The target is a response regulator from Betaproteobacteria.

Target sequence: MSKNADAILLVEDNPDDAELTKLALSRHGLDGRVTHVSDGMQALDYLHRRNGFTNRSGSNPVLVLLDLKMPLLDGIGVLKEIKGSDLLHNIPVVVLTSSTEPSDLLRAYDAGTNAYIAKPTEFSQFLSAMKHVCEFWININQTAPQTVNATVRNTGFGDLI

Starting minibinder sequence: MSEEAKEIIKQYEKRFKRNVRITRERVKENPGIKEKLRELKEGLSKALDFNAVRVIEEVLKNQ

This is the structural model for those sequences.
Amino acid sequence: MSKNADAILLVEDNPDDAELTKLALSRHGLDGRVTHVSDGMQALDYLHRRNGFTNRSGSNPVLVLLDLKMPLLDGIGVLKEIKGSDLLHNIPVVVLTSSTEPSDLLRAYDAGTNAYIAKPTEFSQFLSAMKHVCEFWININQTAPQTVNATVRNTGFGDLI
Amino acid sequence: MSEEAKEIIKQYEKRFKRNVRITRERVKENPGIKEKLRELKEGLSKALDFNAVRVIEEVLKNQ
């Protein structure tokens, strides 16, 4: 029986930002759970198990970390697709973005984001933010899993030290 | 008030109530989480995650 923790889906087109985010997650023991896609269409293909992800096994991600500023399908489009889907709308979505525009904040919350985090310039602040945001949305503000045979999906930060 | 503003407020209220309910149930299952919520509130406030902070405040107010 697999002790599998559900994935953290990182949607980020900037490879330097993706590596920084993976580093922050690594410092909290979460990097082994990260699936990274580099654009919004790949994110939707992952979530809907289409194209290169048709053979993806497993459940929905436990968390989506989402950048808003991406070419083609931007992060708001991804967010609306997630929150408008009966199968996906309960997945916590945390927007991580360099945008400080008030209109982006309002659009993200209107589309249903769980949190909106402006990327701090200092890595220590980013580490701290990721720790607390992930702990709350992954480990505390989670619906009970669907009734399943003896499988339990409680893989909080404390479990991964 | 415009129809867009009414819908935005309605969506925020629905999501807020849901998150409060979920978090309250976790506290009922494990009361030790209340202390964790206090610690998280400080860090979430510094991270500017005001939705999470508001949920925690509501949960702790009624505990």

All structures and effects described here came from structure prediction, not measurement, and real binding may differ.

The first trial was A52K, and this variant was predicted to bind far worse than the starting design. The alanine, in the binder's third helix, had rested against the target's F136 and W137, whereas with lysine no reliable binding arrangement emerged. A long, charged side chain probably could not fit against those aromatic rings.

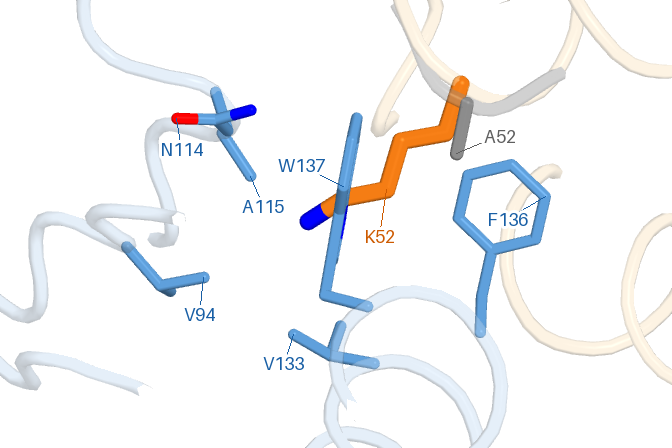
A52K laid onto the earlier design's pose near target F136 and W137, with the old side chain gray, the new one orange and target residues blue. Dashes in these pictures mark polar contacts in a single prediction; a bond that most other predictions lack is treated as absent in the text.

Introducing D49F, in the loop before the third helix, was expected to lower binding sharply. The aspartate had touched the target's A115 and hydrogen-bonded to its W137. Phenylalanine is bulkier and cannot accept that bond, and either difference might explain why the complex could no longer be modelled with confidence.

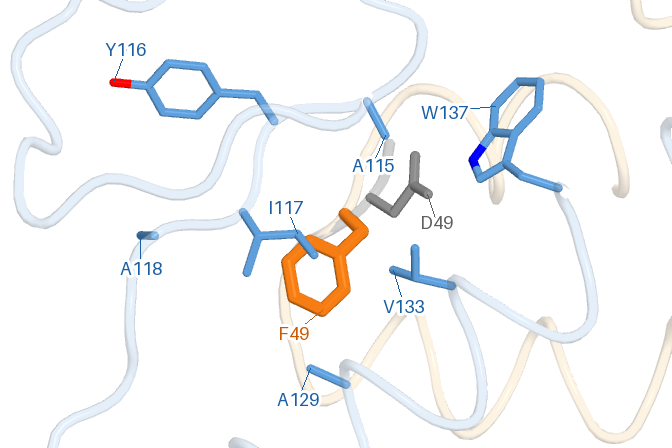
D49F with target A115, V133 and W137.

The computed outcome of V55T, in the third helix, was a more stable complex, and it became the running best. Threonine lay against the target's F136 just as valine had, while the binder's N51 shifted its contact from target Y109 to W137. Threonine keeps valine's branched shape but adds a hydroxyl, which may suit a partly exposed position, though the contacts gave no clear reason for the gain.

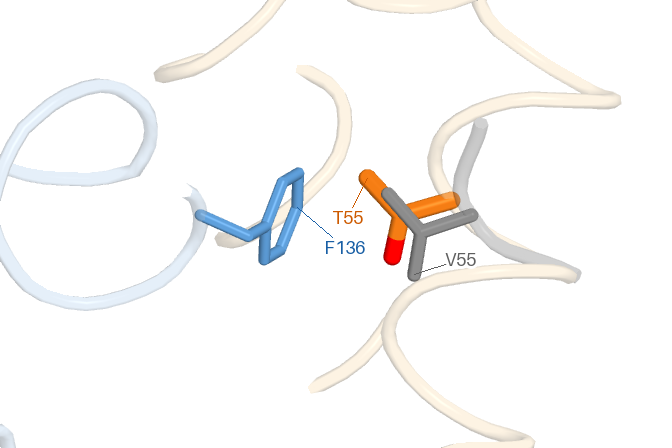
V55T beside target F136.

With Y12I added in the first helix, the interface was predicted to bind better, so this replacement was carried forward too. The tyrosine had no consistent target contact in the running best, and isoleucine only grazed the target's Y109. The benefit may have been indirect, since other binder residues rearranged. R26 gained a hydrogen bond to the backbone of target Q142, N19 now bonded to target N141 through its backbone, and N51 lost a bond to the backbone of target T113.

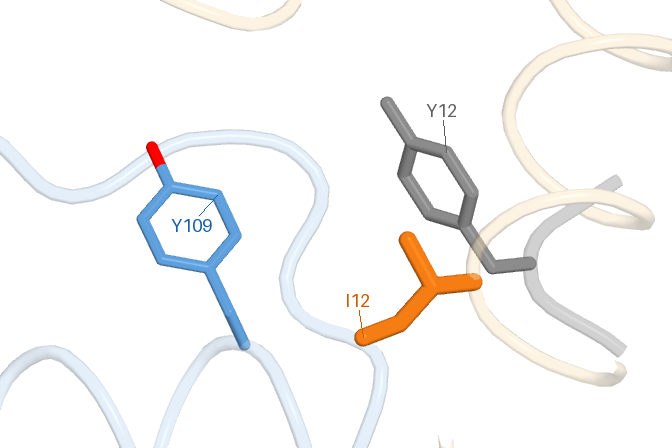
Y12I beside target Y109.

Introducing N19Y, also in the first helix, was expected to raise binding, and the running best now carried V55T, Y12I and N19Y. The asparagine had lain against the target's W137 and N141. Tyrosine kept the W137 contact and the backbone hydrogen bond to N141, and it reached across to target N114. Its broad ring plausibly covered this mixed aromatic and polar patch more fully.

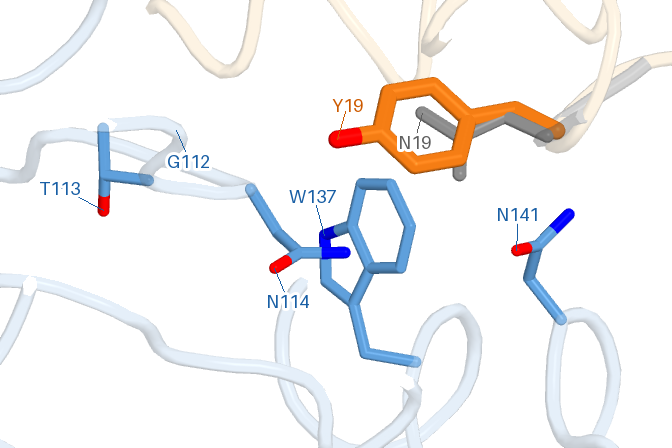
N19Y with target N114, W137 and N141.

R26K, further along the first helix, left the modelled complex about as stable as the running best and was not kept. Arginine's hydrogen bond to the backbone of target Q142 gave way to a lysine contact with target I140. Either long, basic side chain seemed able to serve here.

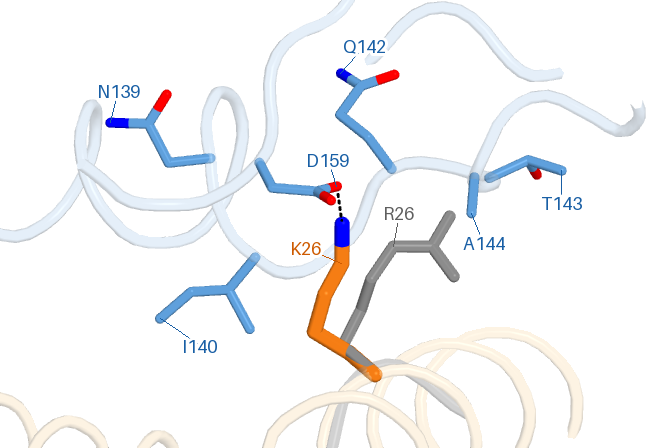
R26K with target I140 and Q142.

For the A52F variant, predicted binding was far worse than for the running best. Alanine's fit against the target's F136 and W137 was replaced by no dependable placement of the binder at all. Phenylalanine is hydrophobic, so this result and the lysine one together pointed to size as the likely problem.

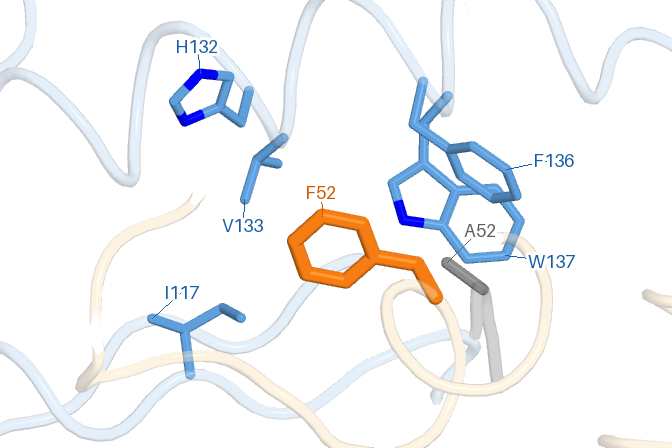
A52F with target V133, F136 and W137.

Introducing K36R in the second helix was expected to leave binding essentially intact, and the running best stood. Lysine had only brushed the target's E135 and I140, while arginine formed a salt bridge with E135. Exposed charge pairs compete with water, which may be why this one brought no clear benefit.

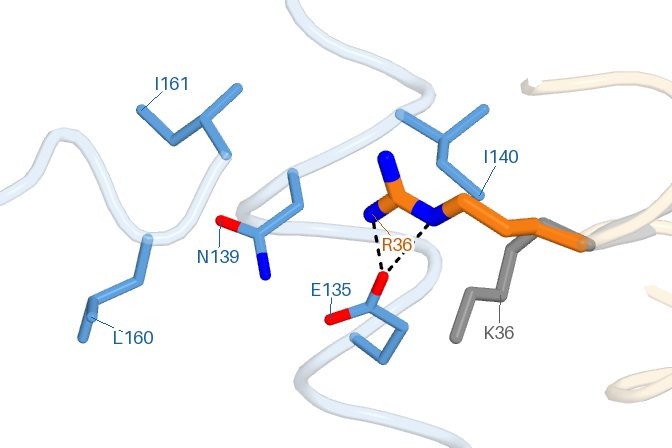
K36R with target E135 and I140.

The computed outcome of R18K, in the first helix, was little change in stability, so it was not adopted. Arginine had made marginal contact with the target's N90, and lysine hydrogen-bonded to it. A bond from a flexible side chain to this target loop was apparently worth little.

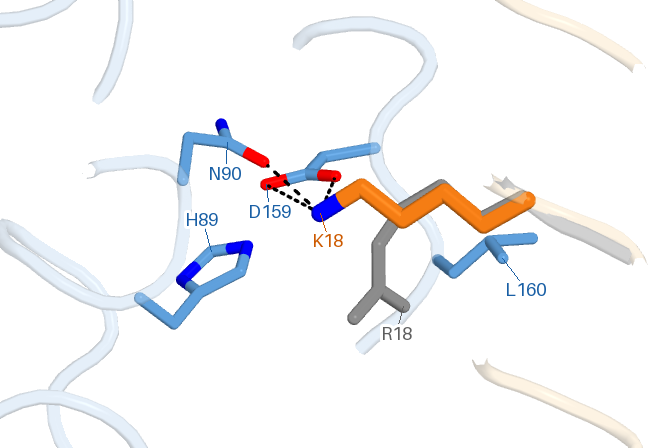
R18K with target H89 and N90.

The A52T variant was predicted to bind far worse than the running best. Like alanine, threonine touched the target's F136, and it even hydrogen-bonded to W137. However, the binder's D49 lost its own bond to W137, L44 lost contact with target F136, and A47 left target A129. Despite new contacts with target Y109 and Y116, even this modest increase in size appeared to unseat the surrounding interface.

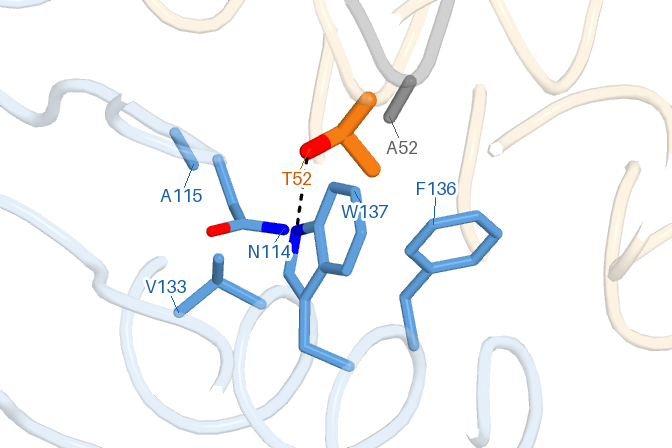
A52T with target V133, F136 and W137.

Introducing T55I was expected to lower binding, and threonine stayed. Isoleucine kept threonine's contact with the target's F136 and added one with W137, but the binder's N51 moved off W137 and back to target Y109. Both valine and isoleucine thus fared worse than threonine, and in both cases N51 lacked its W137 contact. A small polar residue at 55 may help that neighbour settle.

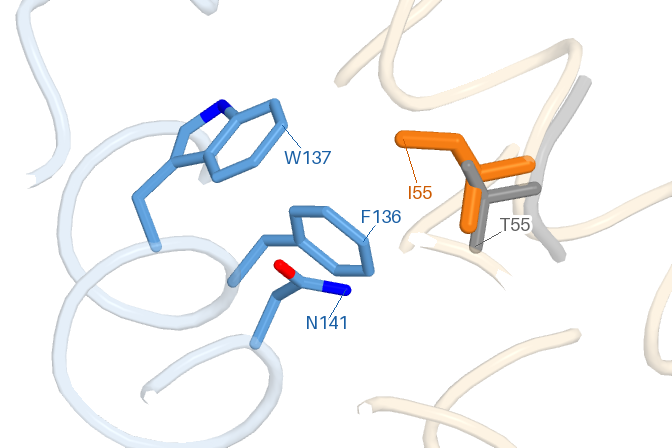
T55I with target F136 and W137.

R15S, in the first helix, destabilized the modelled complex and was dropped. Arginine had hydrogen-bonded to the backbone of the target's Y109 and lain against G112, while serine made no lasting contact. It was presumably too short to reach the end of that target helix, where free backbone carbonyls suit a positively charged donor.

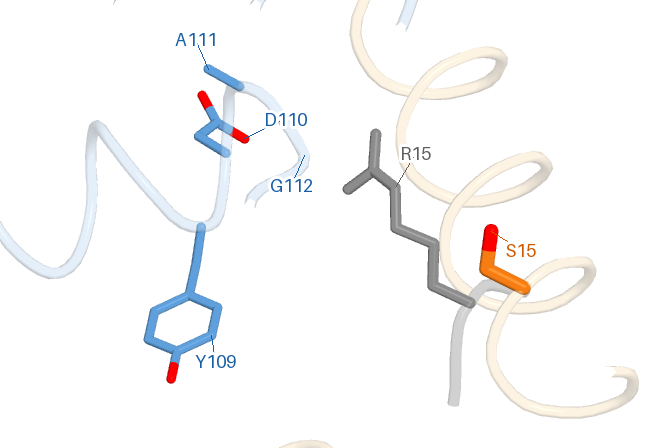
R15S with target Y109 and G112.

For the L44I variant, in the second helix, the interface was predicted to bind less well, so leucine remained. Leucine had nestled among the target's H132, V133 and F136, but isoleucine reached only H132, and new contacts elsewhere did not compensate. The two residues are the same size, so isoleucine's branching nearer the backbone was the likely reason for the poorer fit.

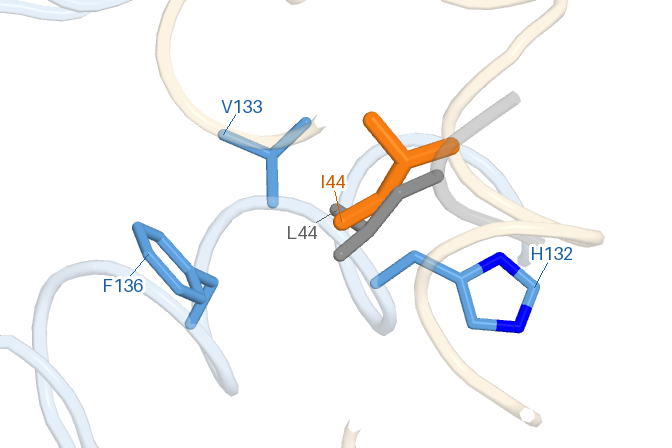
L44I with target H132, V133 and F136.

Introducing N51A in the third helix was expected to weaken binding, and it was not carried forward. Asparagine had hydrogen-bonded to the backbone of the target's N114 and rested against W137. Alanine only skimmed Y109, N114 and W137 on the target, lacking both the reach and the polar group. A new hydrogen bond from binder Y19 to target N114 did not make up the difference.

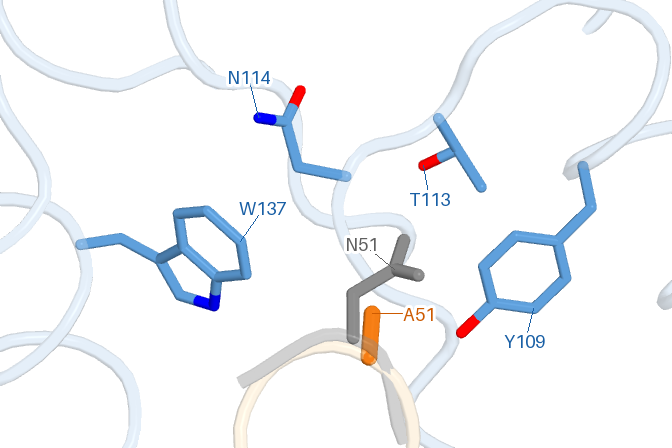
N51A with target Y109, N114 and W137.

The computed outcome of F50A, in the third helix, was a complex about as stable as before, and the running best was unchanged. Phenylalanine and alanine each made only glancing contact with the target's Y109, so the ring seemed to contribute little to the interface.

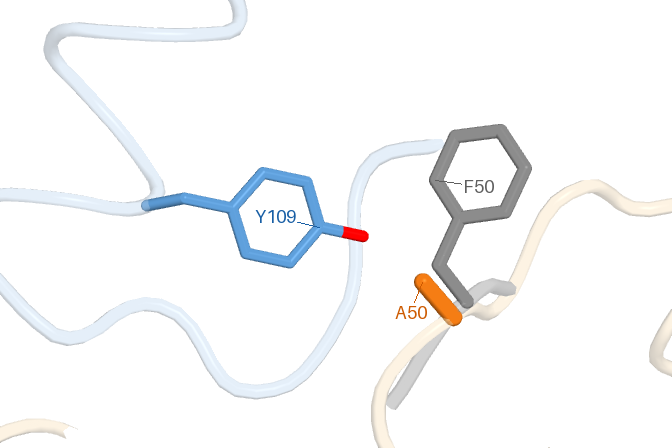
F50A beside target Y109.

For the N51F variant, predicted binding was worse than for the running best, and asparagine was retained. Phenylalanine pressed against the target's Y109, N114 and W137 but could not make asparagine's hydrogen bond to the N114 backbone. Since both a smaller and a larger nonpolar residue lost ground, that bond probably mattered more than the amount of surface covered.

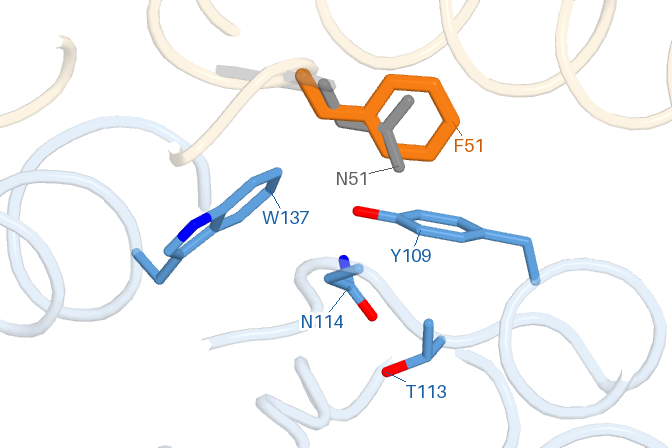
N51F with target Y109, N114 and W137.

Introducing I8M in the first helix was expected to leave binding about the same, and it was not kept. Methionine touched the target's D110 as isoleucine had, and the binder's K36 gained a salt bridge with target E135 without evident benefit. Exchanging one nonpolar side chain for another beside an aspartate probably offered little to gain.

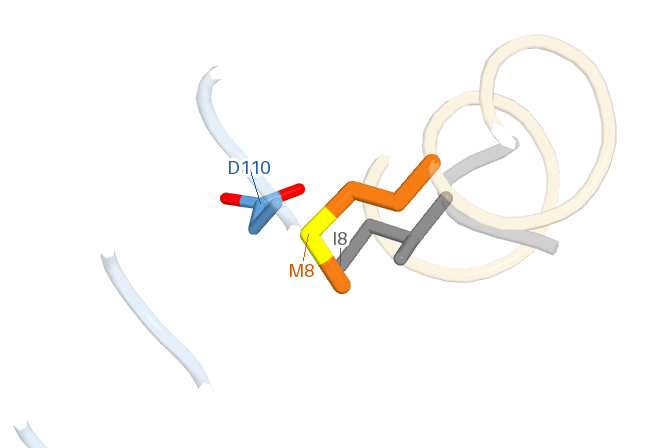
I8M beside target D110.

The best design overall carried Y12I, N19Y and V55T. It had a confidently modelled interface and was predicted to bind far better than the starting design.

Final sequence: MSEEAKEIIKQIEKRFKRYVRITRERVKENPGIKEKLRELKEGLSKALDFNAVRTIEEVLKNQ

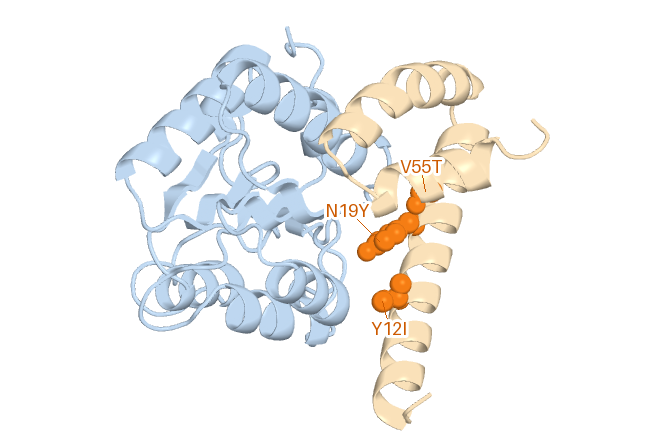
The whole final complex, with the target pale blue, the binder pale orange and the side chains that differ from the start as orange spheres.

For this target, the predictions favored a close fit around its F136 and W137. The binder's I33, L37, L40, L44 and I56 provided a hydrophobic surface along the target helix bearing H132, V133, F136 and I140. Of these, only L44 was varied, and leucine was preferred to isoleucine. Position 52 needed to stay as small as alanine, position 55 did best with the small, polar threonine, and position 19 benefited from a tyrosine spanning target N114 and W137. At position 12, which hardly touched the target, isoleucine was preferred to tyrosine for reasons that remained unclear.

Around that core, the predictions favored side chains able to make particular hydrogen bonds: binder R15 to the backbone of target Y109, D49 to target W137, and N51 to the backbone of target N114. The replacements tried at binder positions 8, 18, 26, 36 and 50 made little difference, even when they added a salt bridge or hydrogen bond. The changes the predictions argued against were enlarging position 52, shortening R15, moving the branch point at 44, and putting nonpolar residues at 49, 51 or 55.